The target is a serine acetyltransferase from Bacillota, or possibly one domain of it, and the binder is an antibody Fv.

Target sequence: MGFNKIFYFLIKHRNNPLLGKLFTSLLKLLGLELPQSVILGKNVIFPHLGGNIVIHPDTIIGDNVNIYHGVTIGRADAHISREISKLKNIIIEDNVNLFAGAKILGKEDNLIVRSGTIVGANSVLLTSTQPNEIWVGIPAKKIGAR

Starting heavy and light variable domains: VH: QVQLQESGPGLVAPSQSLSITCTVSGFSLTAKAINWVRQPPGKGLEWLGMIVSDDYIKYNSALKSRLSISKDNSKSQVFLKMNSLHTDDTARYYCARRYQTALGYWGQGTTLTVSS VL: DIVLTQSPASLSASVGETVTITCRASGNIYHILAWYQQKQGKSPQLLVYSAANLMDGVPSRFSGSGSGTQYSLKINSLQPEDFGSYYCQHSMNFLLTFGGGTKLEIK

This is the structural model for those sequences.
């Protein structure tokens, strides 16, 4: 059985009522932290499979999204308790590319990575985007559009 | 406590447009997706669509050409608009919020009758 | 698109009986299946999510099971408050599909 097949099998079955928690734990060992609560659209691809990917439980991921290794989708306010945090959802819309090591860090309300956005490798995105934008840097800034 | 409440015109003539409002409380509308579901008299449930953000909306493909969903986060309201009404659109219309992989919270529904 | 076929469409049973309602999907739905109860004149209420997880407050006489394309809701020892309509529902990729419903009537 190919490693790609095992990896995507675990993703597909992570909501199994008996085995789902085992499958999410196995995914974590394979380098993907993908909570059962995360909504995935169609054709969400991890081009290098795991590799220290962390996805916040309140994340919604649309269709045709690529998530490279080293990506973190999480809280910018991790120093305060979740009960005090104002972050609600992190939304990765359709056709988004999150390149290797990108950090998508929300702190207030929704952080929305709009459709077609590219977040460059090792960039730190702290604010929502508009559709089809290209964001790079630390902190990420818009450098163009597609 | 999570609450959703639908309000609409009740009676509408064929070929006109429907506008139904879902007012929510007990949670932030910006935090959760809202789904629309209808039920014709004596029939089953039909999903119409859902909205996450102003630019992230999914529709039932069979009805997509006639549907528009929008929201006003400051008023905690979600709107369902349907054009070119037929008598077959007579139904009870619900808004609902997701819980886990399902719809855990429902409004009471509002009845729309499409009649000449 | 996934189609859900619910059976039976209607069912008569007596208090104390055990009934099973089935939901067949046109393709694998990976346990992402919910069951709802709807009493006449009321909104649907979520009973079971992810095939077998009971909502808080749902009596343990309800149980969901299944895998792949075939799922069931079992109600042990029917009570008078259990009569009404039951719907299965699948959600995947933000799209929701309901089964046709099962009307459970007192005999």
């Amino acid at each position: 059985m190919g490693f790609n097949k095992i990896f995507y099998f675990l993703i597909k079955h992570r909501n199994n009522p008996l085995l789902g928690k085992l499958f999410t734990s196995l995914l974590k060992l394979l380098g993907l932290e993908l909570p059962q609560s995360v909504i995935l659209g169609k054709n969400v691809i991890f081009p290098h499979l795991g590799g220290n990917i962390v996805i916040h439980p309140d994340t919604i991921i649309g269709d045709n999204v690529n998530i490279y290794h080293g990506v973190t989708i999480g809280r910018a306010d991790a120093h305060i308790s979740r009960e005090i945090s104002k972050l609600k959802n992190i939304i990765i819309e359709d056709n988004v590319n999150l390149f290797a090591g990108a950090k998508i860090l929300g702190k207030e309300d929704n952080l929305i990575v709009r459709s077609g956005t590219i977040v460059g490798a090792n960039s730190v995105l702290l604010t929502s985007t508009q559709p089809n934008e290209i964001w790079v840097g630390i902190p990420a800034k818009k450098i163009g559009a597609r | 406590q999570v609450q959703l409440q639908e309000s609409g015109p009740g009676l509408v003539a064929p070929s006109q447009s429907l506008s139904i409002t879902c007012t929510v409380s007990g949670f932030s509308l910006t935090a959760k997706a809202i789904n629309w579901v209808r039920q014709p008299p004596g029939k089953g449930l039909e999903w119409l669509g859902m909205i996450v953000s102003d630019d992230y909306i999914k529709y039932n493909s069979a009805l997509k050409s006639r549907l528009s969903i929008s929201k006003d986060n400051s008023k905690s309201q979600v709107f369902l608009k349907m054009n070119s009404l037929h008598t077959d659109d007579t139904a009870r219309y619900y808004c609902a919020r997701r819980y886990q992989t399902a719809l855990g919270y429902w409004g009471q529904g509002t009845t729309l009758t499409v009649s000449s | 698109d996934i189609v859900l076929t619910q059976s039976p469409a209607s069912l008569s049973a007596s208090v104390g009986e055990t009934v099973t309602i089935t939901c067949r999907a046109s393709g694998n739905i990976y346990h992402i299946l919910a069951w709802y109860q709807q009493k006449q004149g009321k909104s649907p209420q979520l009973l079971v999510y992810s095939a077998a997880n009971l909502m808080d407050g749902v009596p343990s006489r309800f149980s969901g099971s299944g895998s792949g394309t075939q799922y069931s809701l079992k109600i042990n020892s029917l009570q008078p408050e259990d009569f009404g309509s039951y719907y299965c529902q699948h959600s995947m990729n933000f799209l929701l599909t309901f089964g046709g419903g099962t009307k459970l009537e007192i005999k």

The site spans a helix and its following loop (Lys12 to Pro17), strand residues including Ile60, Asn89 and Ile91, and loop residues including Ile39, Lys42, Lys88, Glu93, Asn110 and Arg114. Numbering is sequential along each chain and follows no antibody scheme.

All structures and outcomes here come from computation, and none has been measured in the lab. Each step is compared with the template, the best design up to that point. The first template is the starting Fv, which cannot be placed reliably on the target.

## Step 1: light F94E

With light F94E in CDR-L3, predicted binding is weaker. The substitution trades a hydrophobic ring for a carboxylate, which is costly to bury without a partner. Neither version has a dependable placement, so no contact explains the loss, and Phe94 stays.

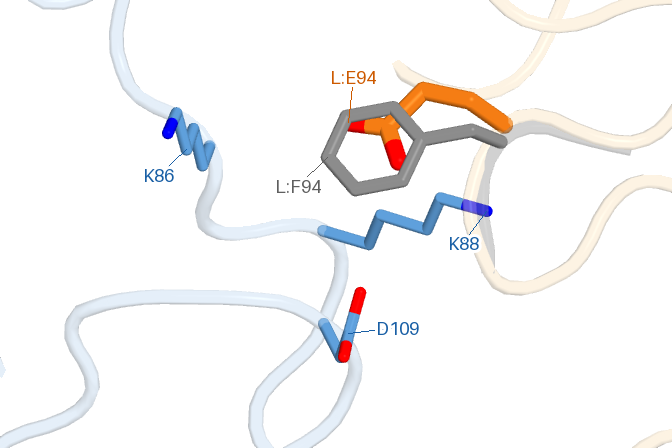
Light F94E near target Lys86, Lys88 and Asp109, with the old binder laid onto the new pose and the old side chain in gray, the new in orange and target residues in blue. Only one of the repeated predictions is pictured each time, with dashes for its possible hydrogen bonds; only those that persist from model to model count as bonds in the text.

## Step 2: heavy Y56G and light N53T

Heavy Y56G and light N53T together come out behind in the prediction. The first strips an aromatic side chain from CDR-H2 and loosens the backbone, while the second puts a branched hydroxyl residue in CDR-L2. The binding mode remains uncertain, and neither can be blamed alone. Both are dropped.

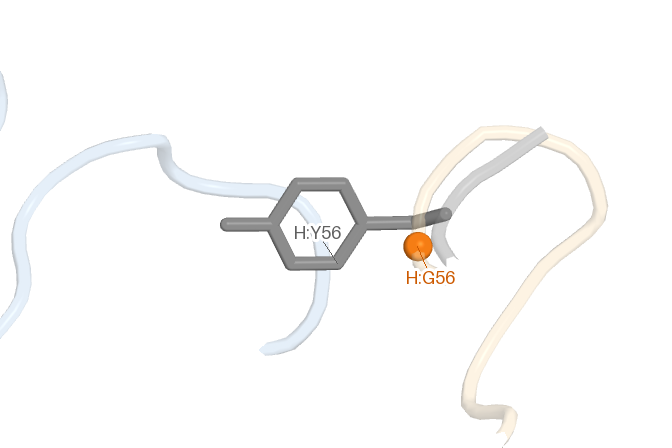
Heavy Y56G, with the old binder laid onto the new pose and no target residue close enough to draw.

## Step 3: heavy K58N

Heavy K58N is computed to be unfavorable. A long, positively charged side chain in CDR-H2 becomes a short, neutral amide, but there are no trustworthy contacts to compare. The template keeps Lys58.

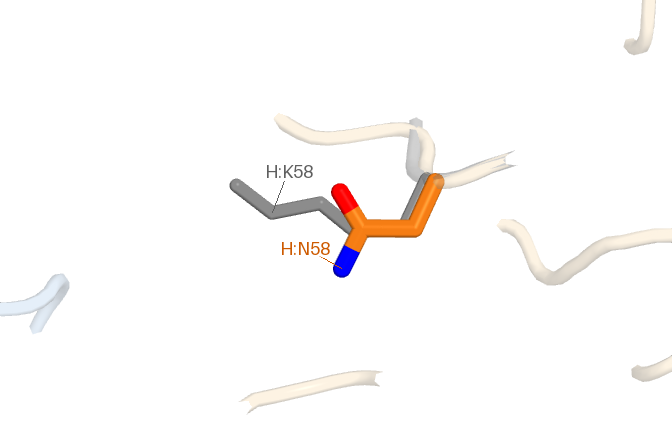
Heavy K58N, with the old binder laid onto the new pose and no target residue in range.

## Step 4: heavy D55G

Heavy D55G is expected to reduce affinity. It removes a negative charge from CDR-H2 and gives the loop more freedom. With the Fv still lacking a settled position, it is unclear whether either matters. Asp55 is retained.

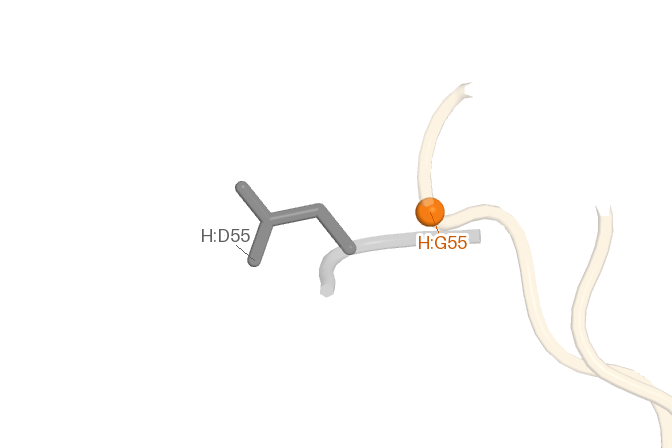
Heavy D55G, with the old binder laid onto the new pose and no target residue near enough to show.

## Step 5: heavy S28Y and light S50I

Predicted binding is weaker with heavy S28Y and light S50I. Small serines in CDR-H1 and CDR-L2 give way to bulkier, more hydrophobic residues. The added surface yields no defined interface, and the two effects cannot be separated. Both serines stay.

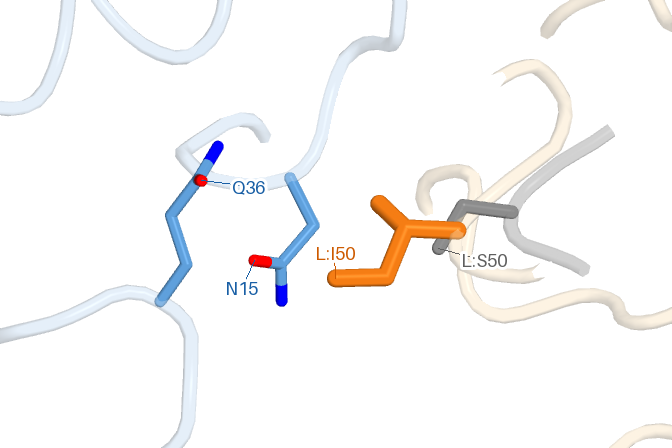
Light S50I with target Asn15 and Gln36.

## Step 6: heavy S53R and light Y30F

The pairing of heavy S53R with light Y30F is computed to be unfavorable. CDR-H2 gains a long, charged side chain, and CDR-L1 loses a hydroxyl while keeping its ring. The model is too uncertain to assign a cause, and neither is kept.

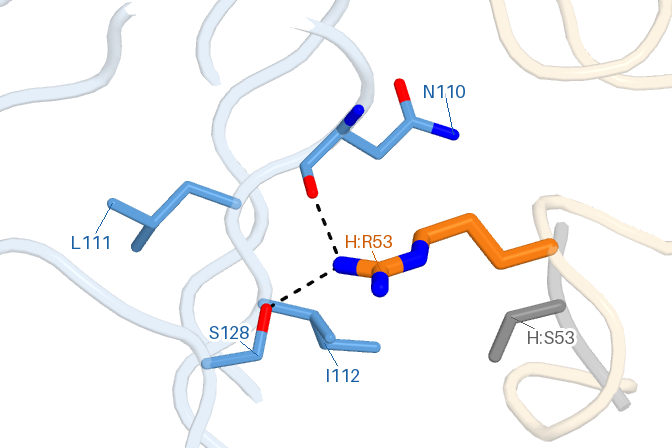
Heavy S53R near target Asn110, Leu111, Ile112 and Ser128, with the old binder laid onto the new pose.

## Step 7: heavy R98Q

Heavy R98Q comes out behind in the prediction. Glutamine keeps some hydrogen-bonding capacity in CDR-H3 but lacks arginine's charge and reach. No reliable contact accounts for the result, so Arg98 remains without a known role.

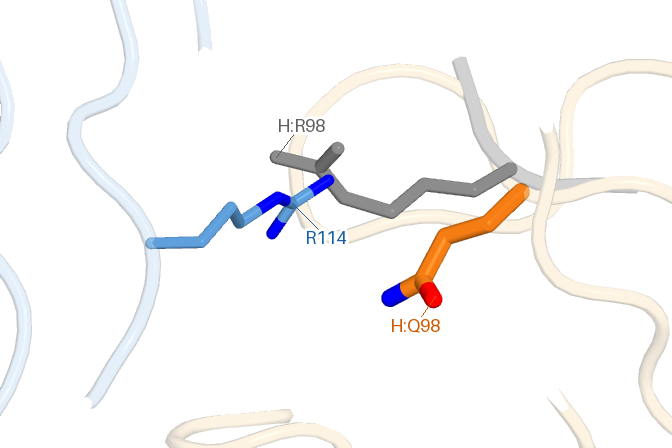
Heavy R98Q near target Arg114, with the old binder laid onto the new pose.

## Step 8: heavy Y56K

Heavy Y56K is expected to reduce affinity, and the Fv's placement stays unresolved. As in step 2, the CDR-H2 ring is lost, this time to a flexible, charged chain. Both results would fit a preference for tyrosine, although only this one isolates the position. Tyr56 stays.

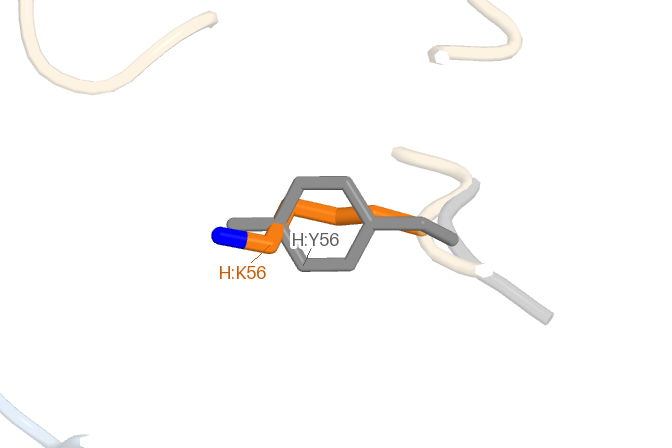
Heavy Y56K, with the old binder laid onto the new pose and no target residue close by.

## Step 9: heavy A31K

For heavy A31K, predicted binding is weaker. A methyl group in CDR-H1 becomes a long, positive side chain. Size or charge could be responsible, but neither complex is defined well enough to tell. The template keeps Ala31.

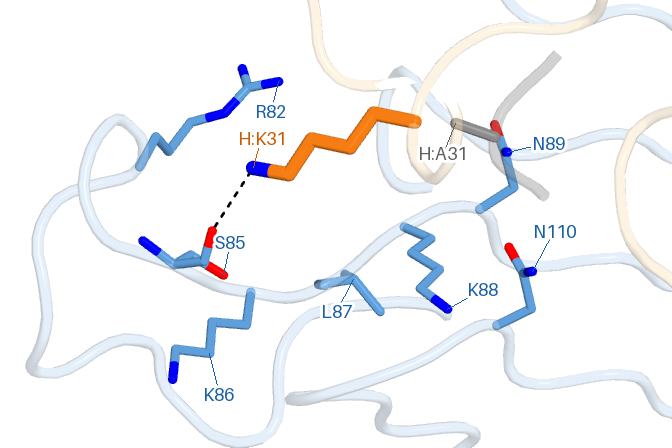
Heavy A31K with target Arg82, Ser85 to Asn89, and Asn110.

## Step 10: light N93Q and light L95V

Light N93Q combined with light L95V is computed to be unfavorable. These conservative CDR-L3 substitutions lengthen an amide and shorten a hydrophobic side chain. No credible interface appears to explain the drop, and the starting Fv remains the template.

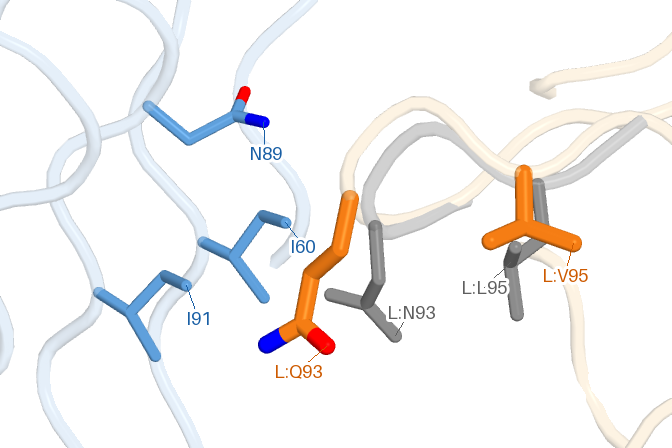
Light N93Q and L95V near target Ile60, Asn89 and Ile91, with the old binder laid onto the new pose.

## Step 11: light H31Y

With light H31Y, predicted binding is far stronger. The CDR-L1 histidine had no contacts that could be trusted, but the Fv now takes a defined position. Light Tyr31 hydrogen-bonds to target His13 and Asn16 and lies against His13, Asn15, Asn16 and Pro17, where the helix runs into a loop.

Tyrosine plausibly suits this spot because its broad ring can cover proline and neighboring residues, while its hydroxyl reaches polar partners farther away than histidine can. As the only substitution, it earns the credit, and this design becomes the template.

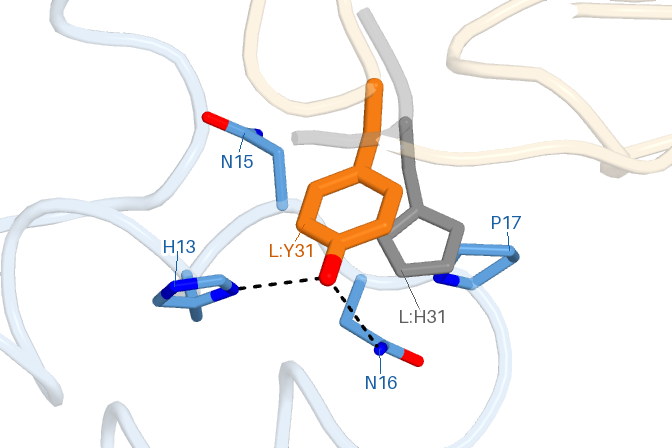
Light H31Y with target His13, Asn15, Asn16 and Pro17.

## Step 12: heavy T30S and light F94V

Heavy T30S and light F94V together are expected to enhance affinity greatly. In CDR-H1, heavy Thr30 rested against target Lys88, whereas the smaller Ser30 only grazes Lys88 and Asn110. Its neighbor, heavy Ala31, now settles against Lys88. In CDR-L3, light Phe94 met target Ile60, and Val94 meets both Ile60 and Ile39.

Losing threonine's methyl may let CDR-H1 reseat, and a compact valine may fit the two isoleucines better than a ring does. A nonpolar environment at light 94 would also agree with the glutamate result in step 1, though that complex was undefined. Neither substitution is tested alone, so the gain belongs to the pair, and both enter the template.

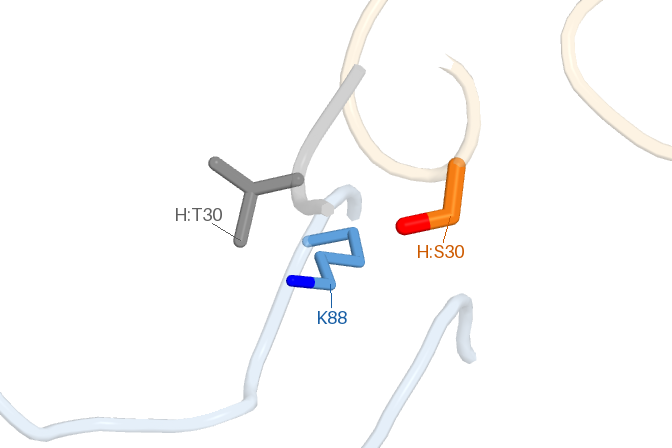
Heavy T30S beside target Lys88, with the old binder laid onto the new pose.

## Step 13: heavy V52I

Heavy V52I comes out ahead in the prediction. In CDR-H2, Val52 only brushed target Asn89, Ile91 and Asn110. Ile52, one carbon larger, sits firmly against Ile91 on its strand.

Elsewhere, heavy Asp55 loses both a salt bridge and a backbone hydrogen bond to target Arg114. The net gain suggests that the closer hydrophobic fit outweighs these polar links, which are often worth little when exposed to water. Ile52 is carried forward.

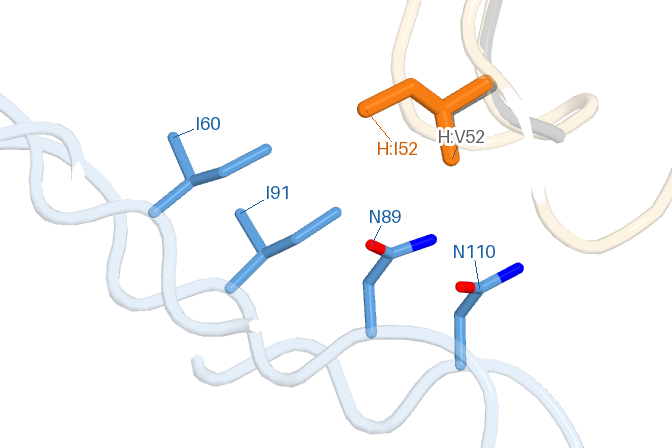
Heavy V52I with target Ile60, Asn89, Ile91 and Asn110.

## Step 14: heavy S30T and light Y31G

Predicted binding is far weaker with heavy S30T and light Y31G, and the Fv no longer has a reliable placement. Heavy Ser30 had only glancing contacts with target Lys88 and Asn110. Light Tyr31 had hydrogen bonds and close contacts across His13 and Asn15 to Pro17, which glycine has no side chain to reproduce.

Losing the tyrosine is the likelier cause, since heavy Thr30 was compatible with a defined complex in step 11. The threonine may still contribute. The template is unchanged.

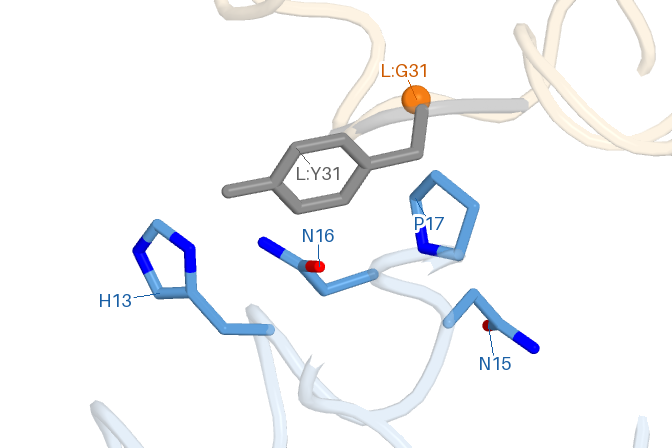
Light Y31G with target His13, Asn15, Asn16 and Pro17, with the variant laid onto the earlier design's pose.

## Step 15: heavy A31Q and light Y31T

Heavy A31Q with light Y31T is computed to be strongly unfavorable, and the binding mode becomes uncertain. Heavy Ala31 lay against target Lys88 with a backbone hydrogen bond to Asn89, and the longer glutamine may crowd that approach. At light 31, threonine offers a hydroxyl but lacks the ring and reach with which tyrosine engaged His13 through Pro17. Either substitution could do harm, and both are discarded.

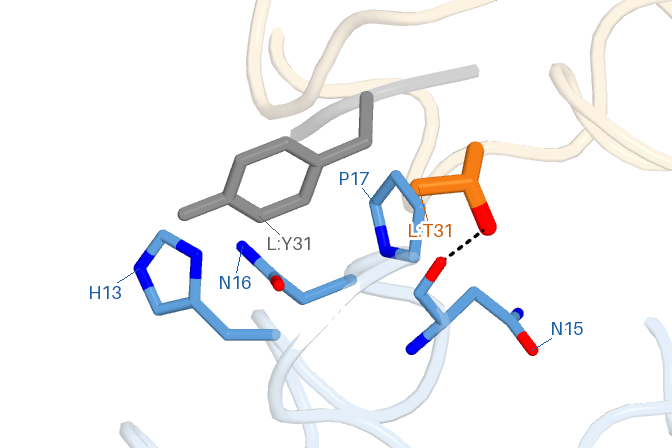
Light Y31T with target His13, Asn15, Asn16 and Pro17.

## The resulting design

The best design is the template from step 13, carrying heavy T30S and V52I and light H31Y and F94V. Its interface is modelled with confidence, and its predicted binding is far stronger than that of the starting Fv.

Final sequences: VH: QVQLQESGPGLVAPSQSLSITCTVSGFSLSAKAINWVRQPPGKGLEWLGMIISDDYIKYNSALKSRLSISKDNSKSQVFLKMNSLHTDDTARYYCARRYQTALGYWGQGTTLTVSS VL: DIVLTQSPASLSASVGETVTITCRASGNIYYILAWYQQKQGKSPQLLVYSAANLMDGVPSRFSGSGSGTQYSLKINSLQPEDFGSYYCQHSMNVLLTFGGGTKLEIK

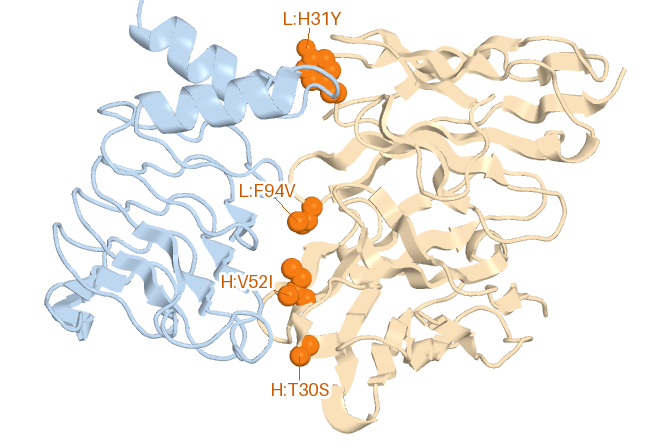
The whole final complex, with the target in pale blue, the binder in pale orange and side chains that differ from the start as orange spheres.

## What the target favors

Above all, the predictions favor tyrosine at light 31, supplying a ring and hydrogen bonds where the target's helix ends at His13 and continues through Asn16 and Pro17. No design with histidine, glycine or threonine there has a defined interface. Around it, light Tyr30 contacts target Lys12 and His13, light Ala52 meets Pro17, and light Met92 lies against Lys42, although none of these three is tested individually.

The target's isoleucines appear to want hydrophobic partners of matching size: heavy Ile52 against Ile91, heavy Tyr56 against Ile91 and Glu93, and light Val94 against Ile60. Near target Lys88 and Asn89, the predictions favor small residues, heavy Ser30 and Ala31, with the latter's backbone bonding to Asn89. The support for Ser30 and Val94 is joint.

The predictions argue against shrinking light Tyr31 and, more tentatively, against long side chains at heavy 31, removing the ring at heavy 56, or placing an acid at light 94. They do not require the salt bridge to target Arg114, which the best design gives up as it gains a closer fit against Ile91.